Nanobody design against a rubrerythrin domain

The target is a rubrerythrin diiron-binding domain-containing protein from Nitrosopumilales.

Target sequence: MPERTLGDNPYNVVHQLTKTLEFLSRVDKYIEDAAKTNNAKFEEMWKIIKTDREKHASLLKEFLVTEMKENRF

Starting nanobody, numbered sequentially along its chain: QVQLAESGGGLVQPGGSLRLSCSASGGTSDIVIMGWYRQAPGKQRELVASILIRGSGDTNYADSVKGRFTISRDNVEKRVYLEMNNLKPEDTAVYYCNAIKKYGSYWGQGTQVTVSS

Modelled complex:
Amino acid sequence: MPERTLGDNPYNVVHQLTKTLEFLSRVDKYIEDAAKTNNAKFEEMWKIIKTDREKHASLLKEFLVTEMKENRF
Amino acid sequence: QVQLAESGGGLVQPGGSLRLSCSASGGTSDIVIMGWYRQAPGKQRELVASILIRGSGDTNYADSVKGRFTISRDNVEKRVYLEMNNLKPEDTAVYYCNAIKKYGSYWGQGTQVTVSS
Repeated sequence: MPERTLGDNPYNVVHQLTKTLEFLSRVDKYIEDAAKTNNAKFEEMWKIIKTDREKHASLLKEFLVTEMKENRF
Repeated sequence: QVQLAESGGGLVQPGGSLRLSCSASGGTSDIVIMGWYRQAPGKQRELVASILIRGSGDTNYADSVKGRFTISRDNVEKRVYLEMNNLKPEDTAVYYCNAIKKYGSYWGQGTQVTVSS
């Protein structure tokens, strides 16, 4: 069991950060697959999604670190 | 589920260096971030440094240690390190390794770092 159970807000941030990082670990493969088929529209779509998800990961990480600095973990 | 073990603490003179190590075992695959906190007697625990275990390994540092301390990870050995250079008496504290998963945080037992002449 964890030494401290998270409240709802930090729990939600950690959960979503985990999911976002998991997606980002896969997205380069999706871009590569689109590039192999010479499908510029698919390739561009995944690049746009990747950029947006990187912004989401950054935001979630900033809040997580802020909560860590406030001793909320 | 997760067990954290710190090592590398000790007594060192001002200006000296130490390298702390934290090994993680048990259910480690879903750890999102690890960090080092420190607590001096009579003070609140403070975050010293953190590192994302997933993704690019983004780091963060307390202002008081920037440029002197470096956090790093070894995903193969499941370890996190804190390299501490140019140590000062105000760095004296118990240093704790911390790991965060979506259900909660896990802590090591702490390792004492003492910076004294």

Nothing here is measured: the structures are computed, and every statement about binding is a prediction drawn from a modeled interface.

1. Q: What does I100->F do in the binder's CDR3, where isoleucine lies against target V14, M68 and F73? A: Predicted affinity is lower, so the starting design remains the running best. The phenylalanine keeps target M68 and F73 and reaches L6 and L64, but leaves V14. A compact, branched side chain probably fits this hydrophobic patch better than a broad ring.

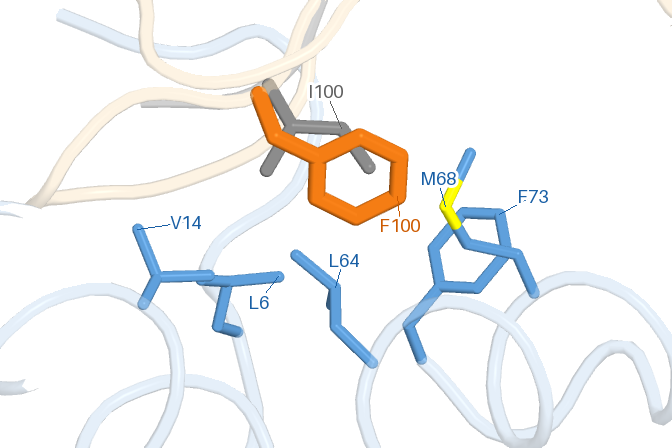
The change I100->F with target L6, V14, L64, M68 and F73; close-ups show the old side chain in gray, the new in orange and target residues in blue. These views use one predicted model apiece and draw its polar contacts as dashes; the text counts only contacts that most of the models share.

2. Q: Binder S105, in CDR3, forms backbone hydrogen bonds with target E3 and R4. What happens with S105->H? A: Predicted binding is about the same, and serine stays. Histidine keeps the bond to target E3, drops R4, and both touches F73 and hydrogen-bonds to its backbone. With other contacts shifting too, gains and losses may cancel.

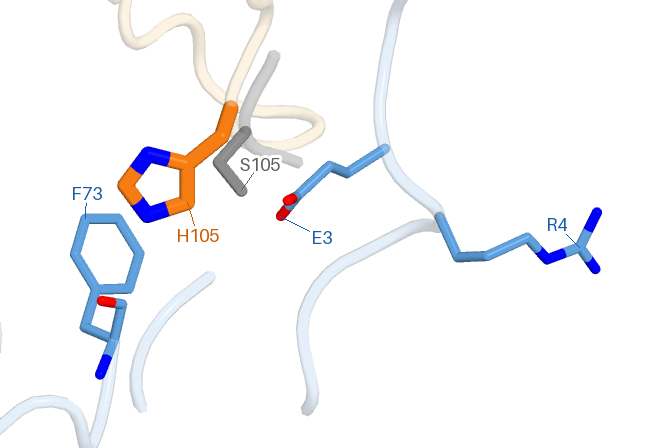
S105->H with target E3, R4 and F73.

3. Q: Binder R54, in CDR2, rests against target T18 and L21, and binder Y103 against target Y11. How do R54->A and Y103->W fare together? A: The mutant is expected to be a stronger binder and becomes the running best. Alanine retains only target L21. Tryptophan lies against target P2 and R4 and hydrogen-bonds through its backbone to T5, while binder K102 gains a hydrogen bond to target H15. The larger ring may anchor the target's N-terminal loop, though this mutant cannot separate the two changes.

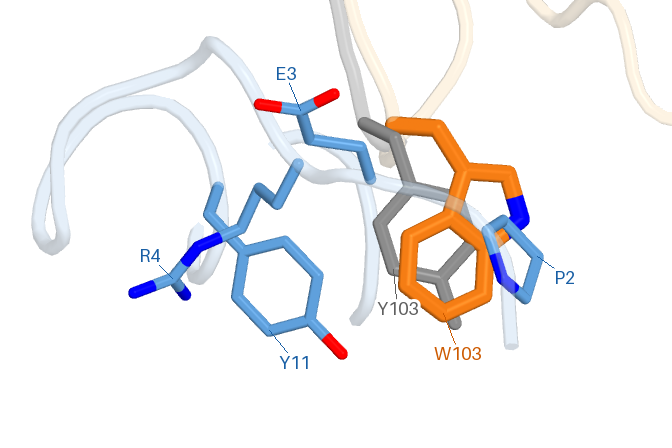
Y103->W with target P2, E3, R4 and Y11.

4. Q: What about I100->L with G104->A, where the isoleucine meets target V14, M68 and F73 and the glycine only grazes target T5 and L6? A: By the model, this mutant is far less likely to bind, and it is dropped. It has no reliable placement on the target, so there are no contacts to interpret. Leucine's different branching or a methyl group crowding the CDR3 turn could be responsible.

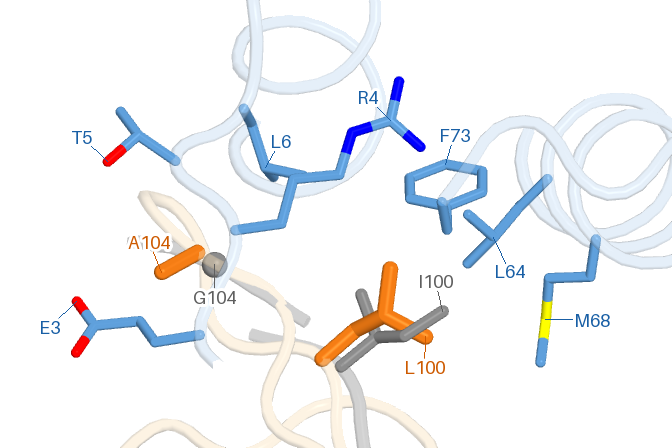
I100->L and G104->A with target E3, R4, T5, L6, L64, M68 and F73.

5. Q: Binder K101 sits in CDR3, just brushing target L6 and V14. What comes of K101->R? A: Predicted affinity is higher, and the change joins the running best. Arginine keeps the positive charge and makes only glancing contact with target P2, L6 and V14. These contacts do not explain the gain.

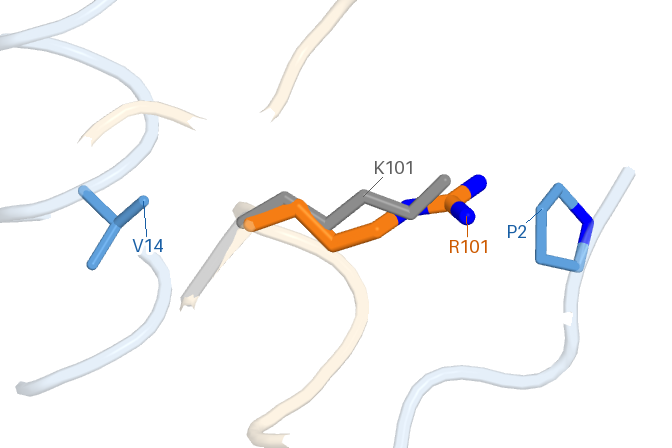
K101->R with target P2 and V14.

6. Q: How does the binder respond to G104->N, at the glycine that skims target T5 and L6? A: Predicted binding is much weaker, so glycine stays. Asparagine hydrogen-bonds to target T5, and its neighbors gain backbone bonds to the same loop. However, binder K102 loses target Y11 and V14 and its hydrogen bond to H15. The turn may need glycine's backbone freedom to reach the target's loop and helix at once.

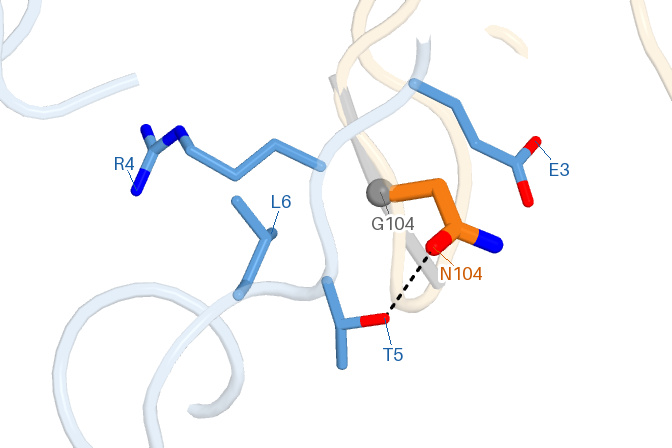
G104->N with target E3, R4, T5 and L6.

7. Q: Binder I53 has no lasting target contact, while W103 now touches target M1, P2, R4 and Y11 and bonds to T5 through its backbone. What follows from I53->M with W103->Y? A: A weaker binder is expected, and neither change is kept. Methionine also stays clear of the target. Tyrosine only skims target T5 and L6, and binder K102 loses its bond to target H15. The lost contacts suggest position 103 as the cause, without isolating it.

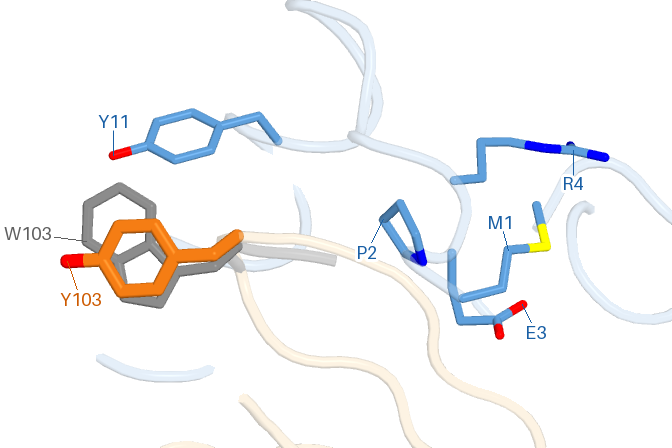
W103->Y with target M1, P2, E3, R4 and Y11.

8. Q: In CDR2, binder L52 leans on target K61 and binder D58 lightly touches it. What is the effect of L52->V with D58->I? A: Predicted affinity is far lower, leaving the running best unchanged. The model cannot settle on a bound arrangement. Shortening the leucine or removing a negative charge near the target's lysine might each contribute.

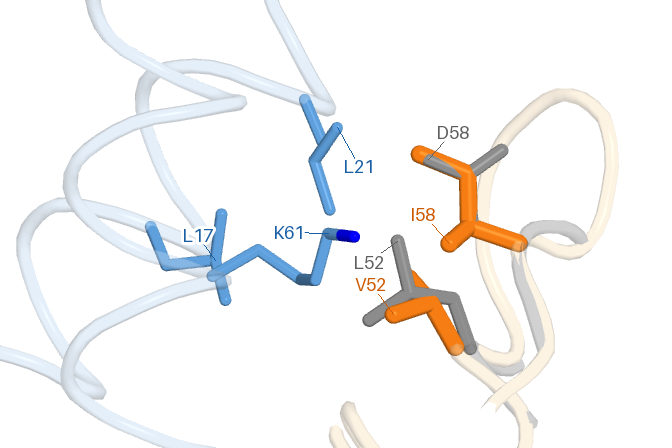
L52->V and D58->I, laid onto the earlier design's pose, with target L17, L21 and K61.

9. Q: What does W103->Y do alone, replacing the tryptophan that engages target M1, P2, R4, T5 and Y11? A: Predicted binding is weaker, and tryptophan stays. Tyrosine makes only faint contact along target E3 to L6. Binder I100 loses target V14, and binder K102 loses its bond to target H15. This isolates a benefit of tryptophan, whose larger surface probably holds the target's loop and steadies the rest of CDR3.

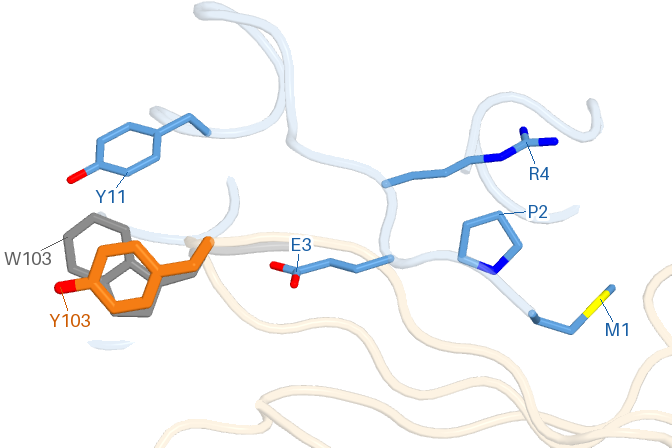
W103->Y with target M1, P2, E3, R4 and Y11.

10. Q: In the running best, binder S105 sits against target F73. Where does S105->G lead? A: The model makes this mutant much less likely to bind, so it is set aside. Glycine gives up target F73 and just brushes R4, and the bond from binder K102 to target H15 disappears. Since histidine was tolerated earlier, the position may simply need a side chain, to meet F73 or to limit flexibility beside G104.

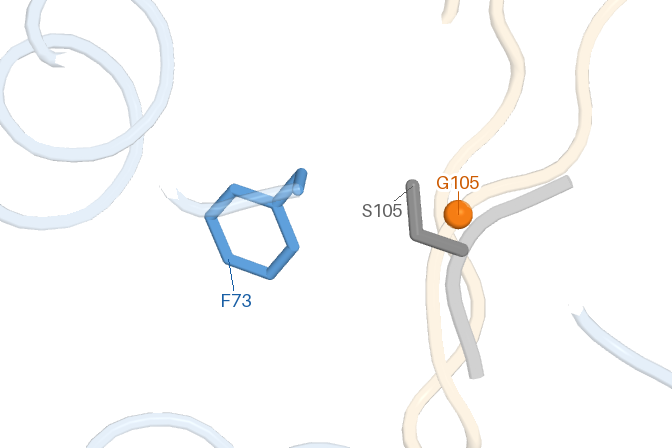
S105->G with target F73.

11. Q: Binder V32, in CDR1, contacts target V14 and L17. How does V32->I compare? A: Predicted affinity is lower, and valine remains. Isoleucine keeps both contacts and adds target T18, but binder A54, I100 and W103 lose target L21, V14 and Y11, respectively. The extra carbon may nudge the binder out of its seat against the helix.

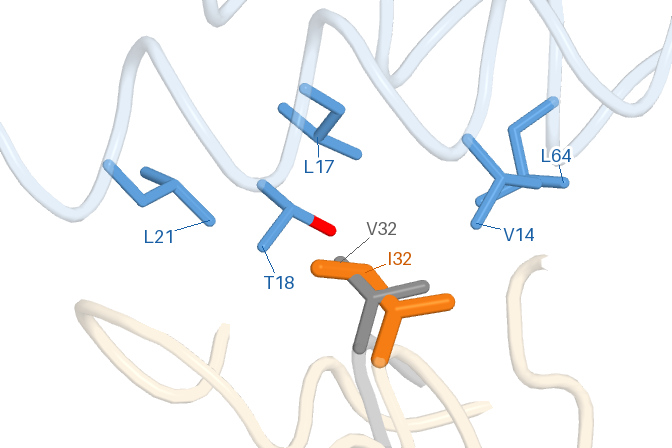
V32->I with target V14, L17, T18, L21 and L64.

12. Q: What happens with I33->V and D58->N, where the CDR1 isoleucine touches target L64 and M68 and the aspartate grazes target K61? A: The mutant is expected to be a much weaker binder and is not carried forward. Valine keeps both partners, and asparagine hydrogen-bonds to target K61. Elsewhere, binder N60 loses its bond to target K69, and binder K102 loses target H15. A smaller hydrophobic side chain or the missing charge may shift the binder, but neither is tested alone.

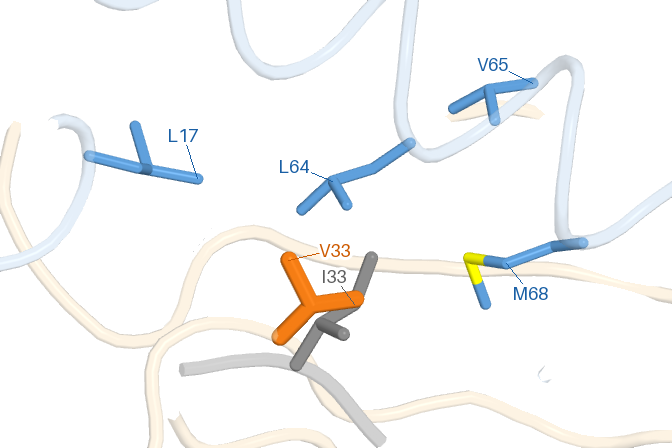
I33->V with target L17, L64, V65 and M68.

13. Q: What is the result of W103->G, at the residue that meets target M1, P2, R4, T5 and Y11? A: Predicted binding is weaker, so the running best stands. Glycine retains just a light touch on target R4. As with tyrosine alone, binder I100 loses target V14 and binder K102 loses its bond to target H15, again suggesting that tryptophan supports its neighbors.

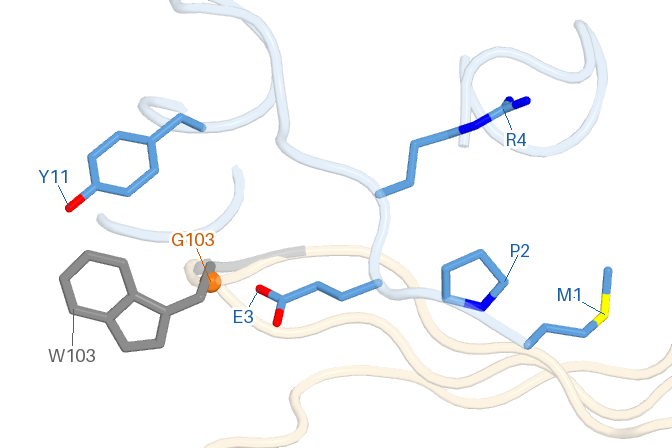
W103->G with target M1, P2, E3, R4 and Y11.

14. Q: In CDR2, binder A54 touches target L21, while binder G57 has no consistent partner. How do A54->M and G57->P fare? A: By the model, the mutant is more likely to bind, and both changes enter the running best. Methionine spans target T18 and L21, while proline stays off the target. Methionine may cover the helix as the original arginine did, without its charge, and proline may stiffen the loop. Their shares of the gain are unknown.

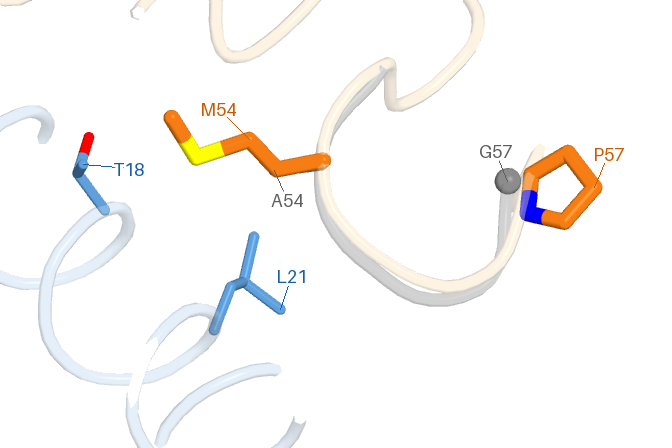
A54->M and G57->P with target T18 and L21.

15. Q: Binder M54 lies against target T18 and L21, and binder S105 against target F73. What do M54->F and S105->G do together? A: Predicted affinity is much lower, and both are dropped. Phenylalanine keeps target T18 and L21 and adds E22, while glycine trades target F73 for a faint touch on T5. S105->G alone already causes a large predicted loss, so this says little about phenylalanine.

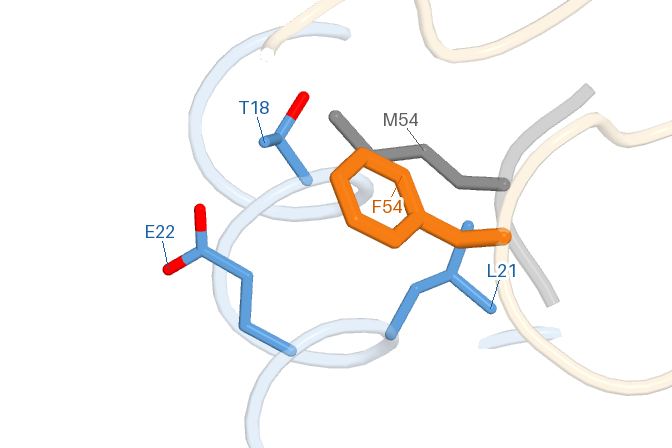
M54->F with target T18, L21 and E22.

16. Q: Binder D58 now forms a salt bridge with target K61, and binder G104 skims target T5 and L6. What comes of D58->Y with G104->M? A: Predicted binding is far weaker, and the running best is unchanged. No dependable complex emerges. Tyrosine cannot form the salt bridge, and methionine may distort the CDR3 turn, but either change could account for the result.

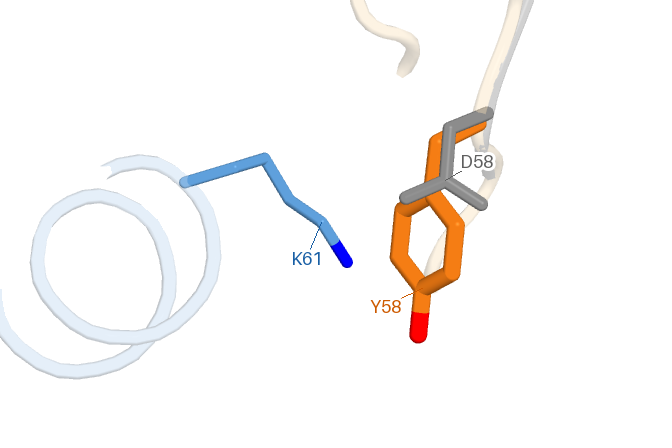
D58->Y, laid onto the earlier design's pose, with target K61.

The best design overall is mutant 14, which differs from the start by R54->M, G57->P, K101->R and Y103->W. Its predicted binding is much stronger, and its interface is modeled with confidence.

Final sequence: QVQLAESGGGLVQPGGSLRLSCSASGGTSDIVIMGWYRQAPGKQRELVASILIMGSPDTNYADSVKGRFTISRDNVEKRVYLEMNNLKPEDTAVYYCNAIRKWGSYWGQGTQVTVSS

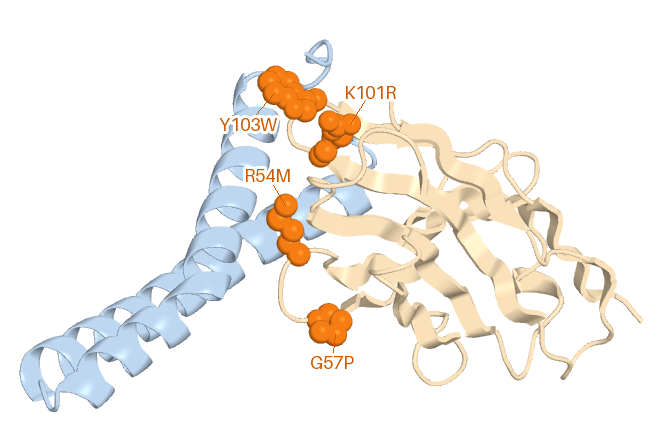
The whole final complex, with the target in pale blue, the binder in pale orange and the side chains that differ from the start as orange spheres.

For this target, the predictions favor a closely fitted hydrophobic center. Binder V32 meets target L17, I33 meets L64 and M68, and I100 meets V14, M68 and F73; enlarging 32 or 100 lowers predicted affinity. Binder L52 and M54 cover target L21, while framework Y37 and L47 flank target M68. Around this center, binder D58 pairs with target K61, and binder N60 and K102 hydrogen-bond to target K69 and H15. Every mutant that replaces D58 has much weaker predicted binding, though each carries a second change.

In CDR3, the model prefers arginine at 101, tryptophan at 103 against the target's N-terminal loop, glycine at 104 and a side chain at 105 beside target F73. It argues against shrinking 103, adding a side chain at 104, placing glycine at 105, or gaining a local contact at the cost of binder K102's hold on the target helix.